Designing an antibody against a protein adenylyltransferase

The target is a protein adenylyltransferase, possibly just one domain of the full enzyme. The site is a mostly helical surface where two stretches of the chain come together, mixing nonpolar side chains with charged and polar ones. The binder is an antibody Fv, with heavy chain (HC) and light chain (LC) variable domains. Every structure and binding outcome here comes from computer modeling, and none has been measured.

The target sequence is: MESKEEIICALKQQMPYLHQKYGVDKLALFGSFAKGNASRESDVDLVVEFNKTPGLRFMELAQHIEKTLGKKVDLLTPEGVRHIRVPKSRENIKKQMQYV

The starting antibody is: VH: EVQLVESGGGLVQPGGSLRLSCAASGFTISDSTMHWVRQAPGKGLEWVASIDVGDGDTYYADSVKGRFTISADTSKNTAYLQMNSLRAEDTAVYYCAREDPDPIPTPTIGYWGQGTLVTVSS VL: DIQMTQSPSSLSASVGDRVTITCRASQSVFNYLAWYQQKPGKAPKLLIYSADDLQSGVPSRFSGSRSGTDFTLTISSLQPEDFATYYCQQSFRTPWTFGEGTKVEIK

Structure prediction before any mutation:
Amino acid sequence: MESKEEIICALKQQMPYLHQKYGVDKLALFGSFAKGNASRESDVDLVVEFNKTPGLRFMELAQHIEKTLGKKVDLLTPEGVRHIRVPKSRENIKKQMQYV
Amino acid sequence: EVQLVESGGGLVQPGGSLRLSCAASGFTISDSTMHWVRQAPGKGLEWVASIDVGDGDTYYADSVKGRFTISADTSKNTAYLQMNSLRAEDTAVYYCAREDPDPIPTPTIGYWGQGTLVTVSS
Amino acid sequence: DIQMTQSPSSLSASVGDRVTITCRASQSVFNYLAWYQQKPGKAPKLLIYSADDLQSGVPSRFSGSRSGTDFTLTISSLQPEDFATYYCQQSFRTPWTFGEGTKVEIK
């Protein structure tokens, strides 16, 4: 339904707000949307880097993005990526990442 | 209580100018995005212009670009629409509107004035 | 520009009927869609924001839904006070655009 380009466009539009409210520094798309093989049921997979630790606002951030896109969002930090136990999955995420 | 009161509408000849005012109360416009939306008699709604008062960014419908200017004066808590080179097709009720603040995540207009009529006729 | 195609342009229904109004965006607007009600001589009133969220103070008989670029406003049991014109509006990209409106008349 929505393309990679459309999702990146929507996220770019939000970046000033996400920076101001949630301390988002960088946001990157990975997974099926970044690879161009998403289905209508696919999650939007994101890696987020913060200027400051978000605390409880991490959940609010995910909910905000979900509401604006109307899609489920799987939100990881670089620390979360490092703790993925399957090494090939970690490397695939790094190769797939497309910064917003 | 949020209130928006438009003024400055009236009858004007084609090619003329008019300035609309939108006096806001119950909130501070400095943190708001303000809009003008118009409705020609018997017709639908048409977005005209927006201003993000905090950073001064403005946006216009193609039909009014170059002729209309949206602005705000935070010391008076008032938004304005300067309308120049008016045409018959600009005849409409003009609504001032405030974009809803947090926590609404998509831009949405929850607050409208009652409108002011602009008639452009020779 | 994103075109919002709204249908029907008008309808008549009886009190108690289920009424459905549709709006199609010419391209994806994600959930950046609102529904407004307007009564004659009055300013529009927000009913639904973010495609399917009900504005505070709006009766629960109103609901919104999205399927791709197709959006629906539903009134589950039409009341006499629901006689009005309804508009959808996208706010994803300037110029913001409204549907052409649907006039709902009570039989």

Numbering runs sequentially along each chain, without a standard antibody scheme. Antibody residues carry HC or LC, and residues without a chain label belong to the target. At the start, the LC loops lie against Glu2 to Gln14 and Lys67 to Leu69, while the third HC loop reaches toward Tyr17 and His64. Each candidate is made from the best design so far and compared with it.

1. What happens with LC Tyr32Phe/Phe92Leu? LC Tyr32 hydrogen-bonds to Gln14 and rests on Thr68, while LC Phe92 lies against Ala10 and Gln13 and bonds to Gln13 through its backbone. The candidate ranks worse, so neither change stays. LC Phe32 touches Gln14 and Thr68 without the hydrogen bond, and LC Leu92 keeps only Ala10. Either loss could be responsible.

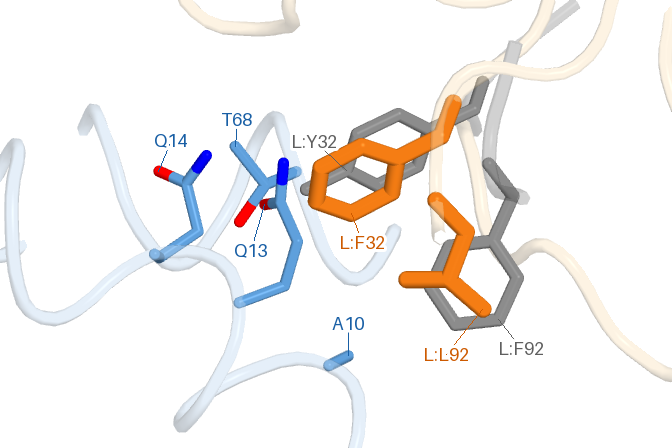
LC Tyr32Phe/Phe92Leu near Ala10, Gln13, Gln14 and Thr68, with old side chains in gray, new ones in orange and target residues in blue. In every panel, a dashed line is a polar contact in that particular model; the text goes by what most predictions agree on, which may be fewer bonds.

2. How does LC Phe92Ser fare? It replaces the ring over Ala10 and Gln13 with a small polar group. Predicted affinity decreases sharply, and the model cannot place the antibody with confidence. Serine probably covers too little of the helix to replace that nonpolar contact.

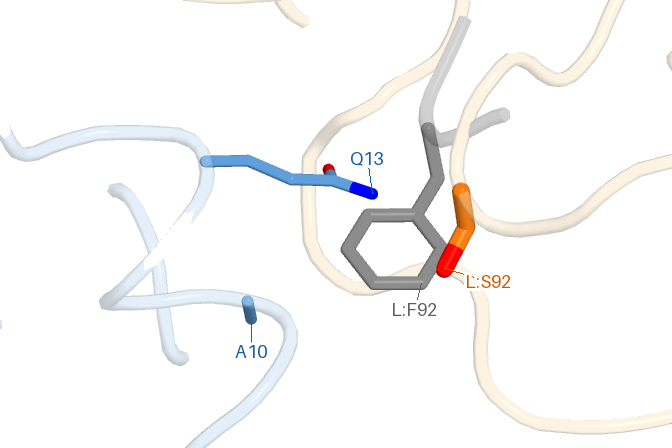
LC Phe92Ser beside Ala10 and Gln13.

3. What about LC Phe30Val? LC Phe30, in the first LC loop, nestles among Glu2, Glu6, Ile7, Ala10 and Leu69. This candidate scores far below the starting design, and no reliable complex emerges. Valine is also hydrophobic, but it is likely too short to span a patch formed by both stretches of the target.

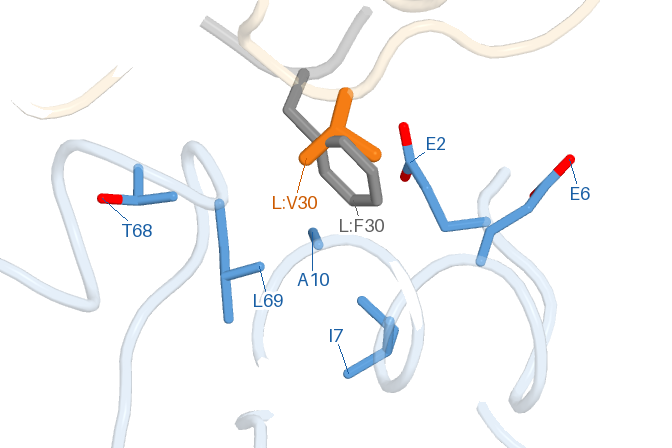
LC Phe30Val among Glu2, Glu6, Ile7, Ala10, Thr68 and Leu69.

4. What does LC Asp52Asn do? LC Asp52, in the second LC loop, forms a salt bridge with Lys67, and asparagine has a similar shape without the charge. The ranking is about the same, and the aspartate stays. LC Asn52 hydrogen-bonds to Lys67, which may be enough with LC Asp53 next door to offer a negative charge.

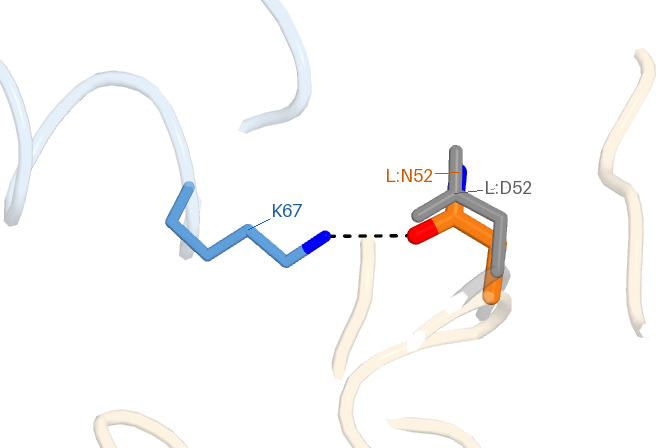
LC Asp52Asn next to Lys67.

5. And LC Tyr32Phe alone? This removes the hydroxyl from the residue that bonds to Gln14 and leans on Thr68. It ranks better and becomes the best design so far. The ring now sits on Ala10 and Gln13. HC Pro105 gains Tyr17 and LC Phe92 gains Glu6, while some contacts with Lys67 and Thr68 disappear. A small shift in the overall fit may outweigh the lost hydrogen bond. The result also points to LC Phe92Leu as the likely cost in the first candidate.

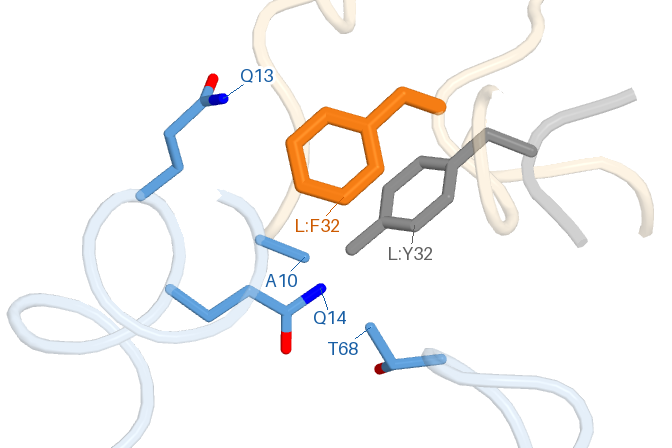
LC Tyr32Phe with Ala10, Gln13, Gln14 and Thr68.

6. How does LC Phe30Ile/Asn31Asp/Ser91Gly/Arg93Tyr compare? LC Phe30 covers the patch around Ile7 and Leu69, and LC Asn31 rests on Thr68 with a backbone-to-backbone hydrogen bond. LC Ser91 grazes Gln13, and LC Arg93 forms a salt bridge with Glu5. The candidate ranks far worse, with its placement uncertain. Losing the ring at LC position 30 is a plausible cause, given the valine result, but the changes cannot be separated.

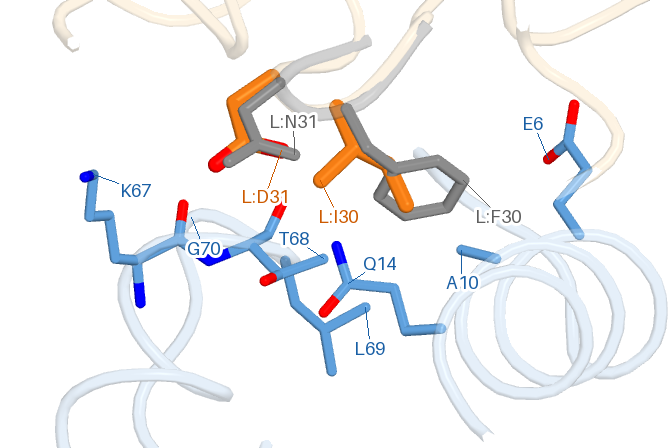
LC Phe30Ile/Asn31Asp overlaid on the earlier design's pose, near Glu6, Ala10, Gln14, Lys67, Thr68 and Leu69.

7. What comes of HC Pro105His with LC Phe92Arg? HC Pro105 touches Tyr17 and His64, and LC Phe92 now lies along Glu6, Cys9 and Ala10. Predicted affinity decreases steeply, and the model settles on no dependable arrangement. A charged, flexible arginine may be a poor cover for Cys9 and Ala10, and removing the proline could also loosen the HC loop.

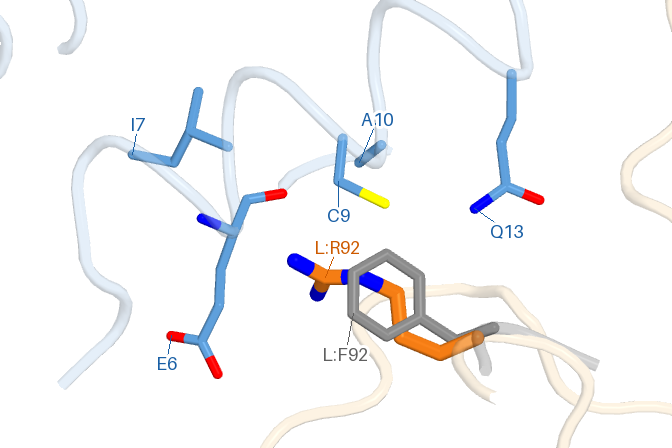
LC Phe92Arg overlaid on the earlier design's pose, beside Glu6, Ile7, Cys9, Ala10 and Gln13.

8. What if HC Pro103Leu accompanies LC Phe30Val? HC Pro103 sits against Tyr17, and LC Phe30 still spans Ile7, Ala10 and Leu69. The pair scores far below the best design so far and gives no trustworthy complex. The valine did similar damage alone in an earlier design, so this says little about the leucine.

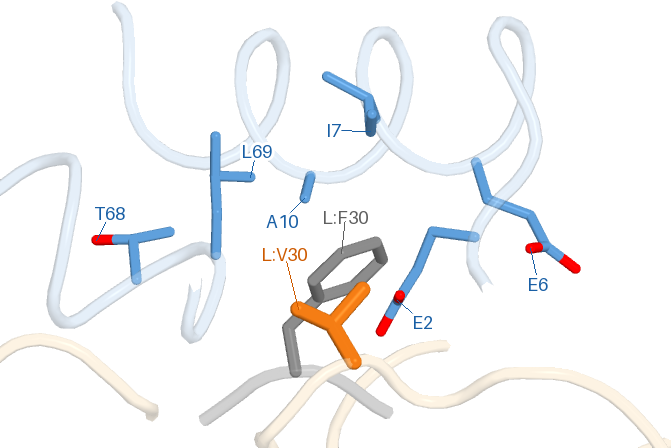
LC Phe30Val with Glu2, Glu6, Ile7, Ala10, Thr68 and Leu69 around it.

9. Where does LC Phe30Thr land? It puts a small, branched, polar residue in place of the ring that contacts Glu2, Glu6, Ile7, Ala10 and Leu69. It ranks far worse, again without a confident position. Threonine is about the size of valine, so both results suggest that this patch needs a larger nonpolar surface.

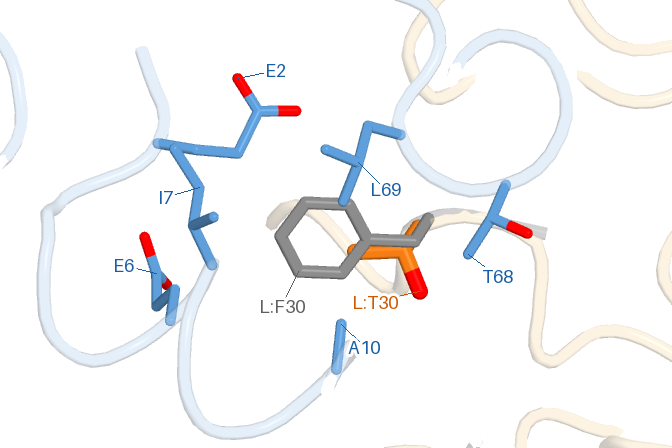
LC Phe30Thr overlaid on the earlier design's pose, among Glu2, Glu6, Ile7, Ala10, Thr68 and Leu69.

10. How about HC Pro105His with LC Phe30Tyr/Phe92Arg/Arg93Lys? The proline touches Tyr17 and His64, the two rings meet the target on either side of Ala10, and LC Arg93 pairs with Glu5. Predicted affinity decreases greatly, and the contacts cannot be read reliably. The seventh candidate's changes are both here and could account for the drop, so the effects of the tyrosine and lysine remain unknown.

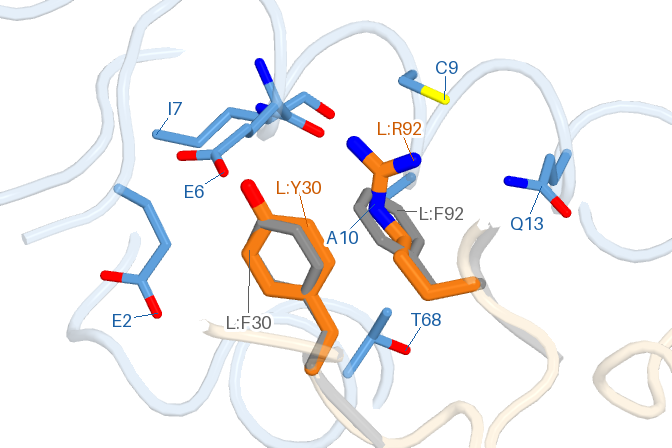
LC Phe30Tyr/Phe92Arg overlaid on the earlier design's pose, near Glu2, Glu6, Ile7, Cys9, Ala10 and Gln13.

11. What is the effect of LC Ser91Asp? LC Ser91, in the third LC loop, only brushes Gln13. The candidate ranks worse and is dropped. The aspartate makes just as little contact, but LC Phe32 picks up Gln14 and Thr68, and LC Arg66 loses a hydrogen bond to the Thr68 backbone. A charge with no evident partner may disturb the neighboring loop, partly reversing the shift seen in the fifth candidate.

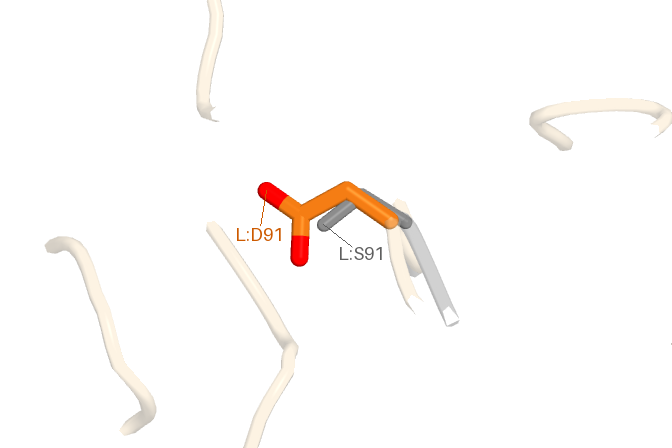
LC Ser91Asp, with no target residue close enough to be drawn.

12. What happens with LC Phe30Arg/Ser50Asp? LC Phe30 lies between Glu2 and Glu6 and the nonpolar Ile7, Ala10 and Leu69, while LC Ser50 has no stable contact at this stage. The candidate scores far below the best design so far, and its docking is unresolved. Arginine could in principle pair with the glutamates, but it probably suits the nonpolar center poorly. The aspartate's share is unknown.

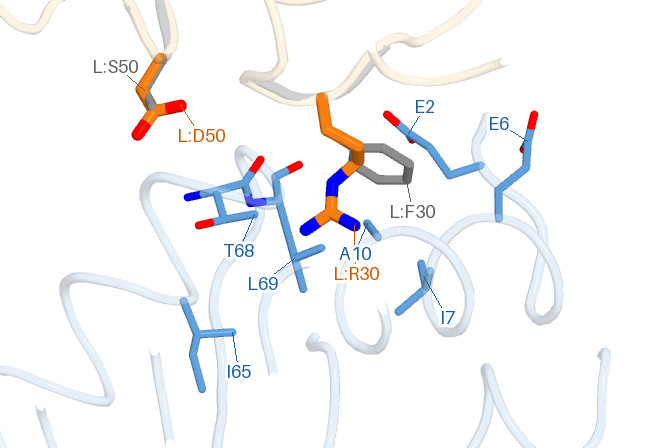
LC Phe30Arg/Ser50Asp overlaid on the earlier design's pose, with Glu2, Glu6, Ile7, Ala10, Ile65, Thr68 and Leu69.

13. How does HC Asp102Tyr/Thr106Arg do with LC Phe30Met/Phe32Met? The HC residues only skim Gln20 and Gln14, respectively. LC Phe30 fills its usual patch, and LC Phe32 rests on Ala10 and Gln13. This candidate ranks far worse, with no convincing placement. Flexible methionines may not replace flat, rigid rings, though the bulkier HC residues could also be at fault.

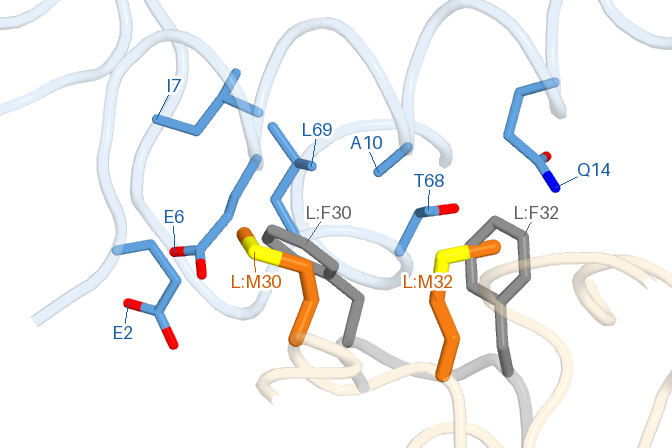
LC Phe30Met/Phe32Met near Glu2, Glu6, Ile7, Ala10, Gln14, Thr68 and Leu69.

14. What about HC Pro107Lys with LC Val29Thr? HC Pro107 hardly reaches Gln13, and LC Val29 has no lasting contact with the target. Predicted affinity increases, and both changes carry forward. Neither new residue touches the target steadily, so the contacts do not explain the gain. An effect on loop shape is possible, since each sits in a loop that meets the target.

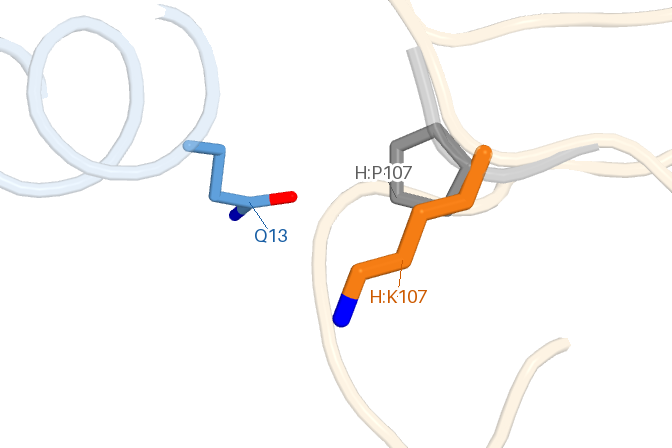
HC Pro107Lys near Gln13.

15. What does HC Asp55Ser do alongside LC Asp52Asn? HC Asp55, in the second HC loop, makes no steady contact, while LC Asp52 has its salt bridge to Lys67. The pair scores below the best design so far and is set aside. As before, LC Asn52 hydrogen-bonds to Lys67, and HC Ser55 finds no partner. The lost salt bridge may matter more here, but that change was neutral alone earlier, so the cause is unclear.

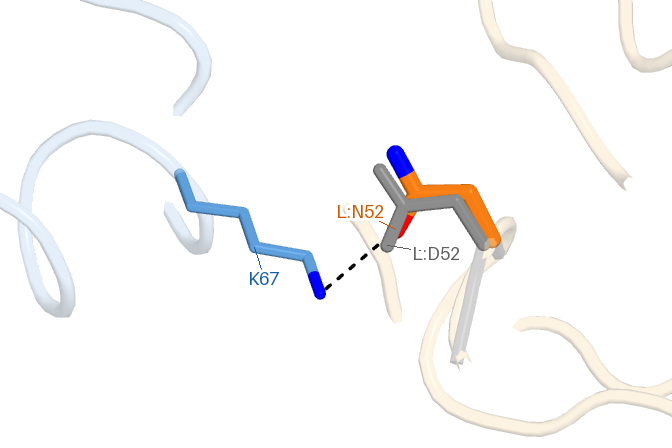
LC Asp52Asn beside Lys67.

16. How does HC Asp55Ser/Pro103Ala fare with LC Phe32Tyr/Leu33Phe? HC Pro103 lies against Tyr17 and Gln20, and LC Phe32 against Ala10 and Gln13. HC Asp55 and LC Leu33 have no steady target contacts. The candidate ranks better and becomes the best design so far. The restored LC Tyr32 keeps Ala10 and Gln13, adds Thr68, and hydrogen-bonds to Gln14 and the Ala10 backbone. The other new residues make no stable contact. The third HC loop readjusts: HC Ile104 meets His64 and Lys67, the HC Thr106 backbone bonds to Gln14, and HC Pro105 leaves Tyr17. Since removing the tyrosine's hydroxyl helped earlier, its value probably depends on how the surrounding loops sit, and no single change can take the credit.

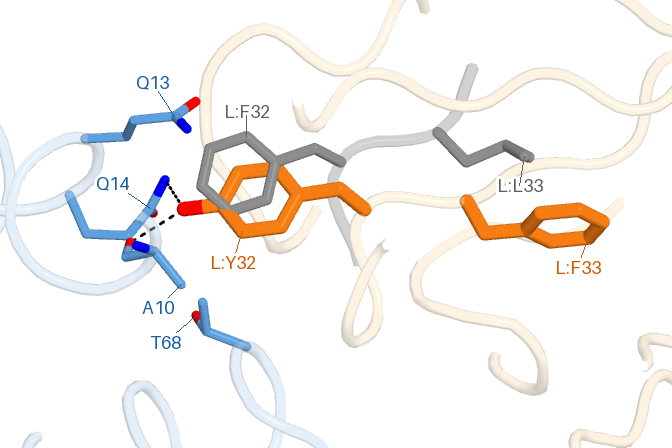
LC Phe32Tyr/Leu33Phe with Ala10, Gln13, Gln14 and Thr68.

17. What comes of LC Ser50Asn? LC Ser50 now sits against Lys67, and asparagine is a somewhat larger polar residue. Predicted affinity decreases, so the serine stays. LC Asn50 has no steady contact, HC Ile104 moves from His64 and Lys67 to Tyr17, and the backbone bond from HC Thr106 to Gln14 is lost. HC Pro105 gains Gln14 and Tyr17. The extra bulk may unsettle the packing around Lys67.

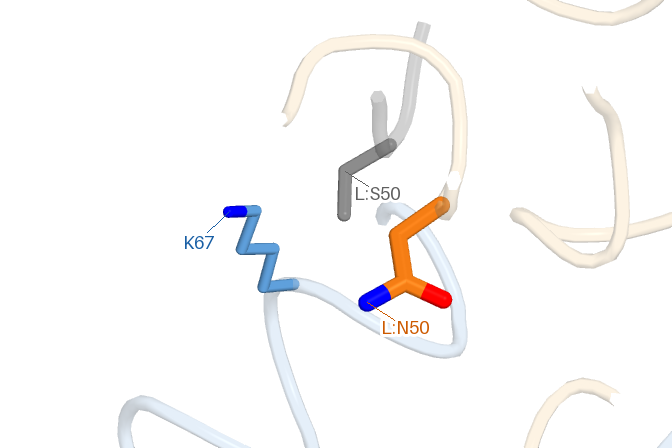
LC Ser50Asn next to Lys67.

The best design overall is the sixteenth candidate, which ranks far better than the start and has a confidently predicted interface. It carries HC Asp55Ser/Pro103Ala/Pro107Lys and LC Val29Thr/Leu33Phe, with LC position 32 back at its original tyrosine. None of these new side chains touches the target steadily, which suggests that they act by positioning their neighbors.

The final sequence is: VH: EVQLVESGGGLVQPGGSLRLSCAASGFTISDSTMHWVRQAPGKGLEWVASIDVGSGDTYYADSVKGRFTISADTSKNTAYLQMNSLRAEDTAVYYCAREDPDAIPTKTIGYWGQGTLVTVSS VL: DIQMTQSPSSLSASVGDRVTITCRASQSTFNYFAWYQQKPGKAPKLLIYSADDLQSGVPSRFSGSRSGTDFTLTISSLQPEDFATYYCQQSFRTPWTFGEGTKVEIK

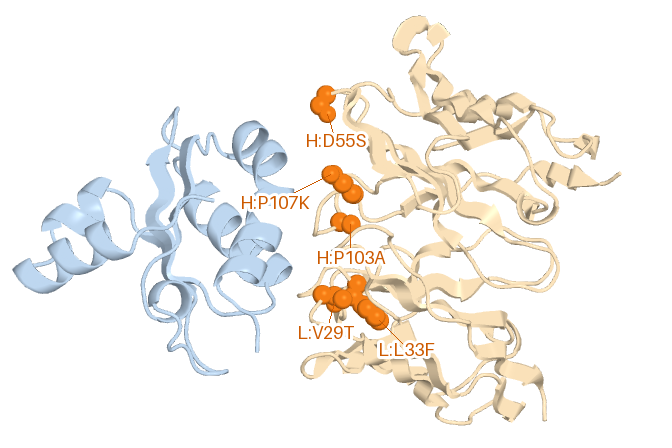
The final complex, with the target in pale blue, the antibody in pale orange and side chains that differ from the start as orange spheres.

For this target, the predictions favor aromatic side chains gathered around Ala10. LC Phe30 covers the patch that includes Ile7 and Leu69, and LC Phe92 covers Cys9 and Ala10 while its backbone bonds to Gln13. Small replacements at these positions rank far worse, and no candidate that changes either one improves the design. LC position 32 can take phenylalanine or tyrosine depending on its surroundings, with tyrosine bonding to Gln14 in the final model.

Around those rings, the best model pairs Lys67 with acidic LC Asp52 and Asp53, although asparagine at LC position 52 is tolerated in one setting. Glu2 is met by LC Ser28 and the framework's LC Arg66, and LC Asn31 bonds to the backbone of Lys67 and Thr68. HC Ile104 supplies nonpolar contact with His64, Lys67 and Thr68, and HC Thr106 hydrogen-bonds to Gln14. The predictions favor keeping serine at LC positions 50 and 91, avoiding asparagine at the first and aspartate at the second, and looking for gains in nearby loop residues while leaving LC Phe30 and Phe92 intact.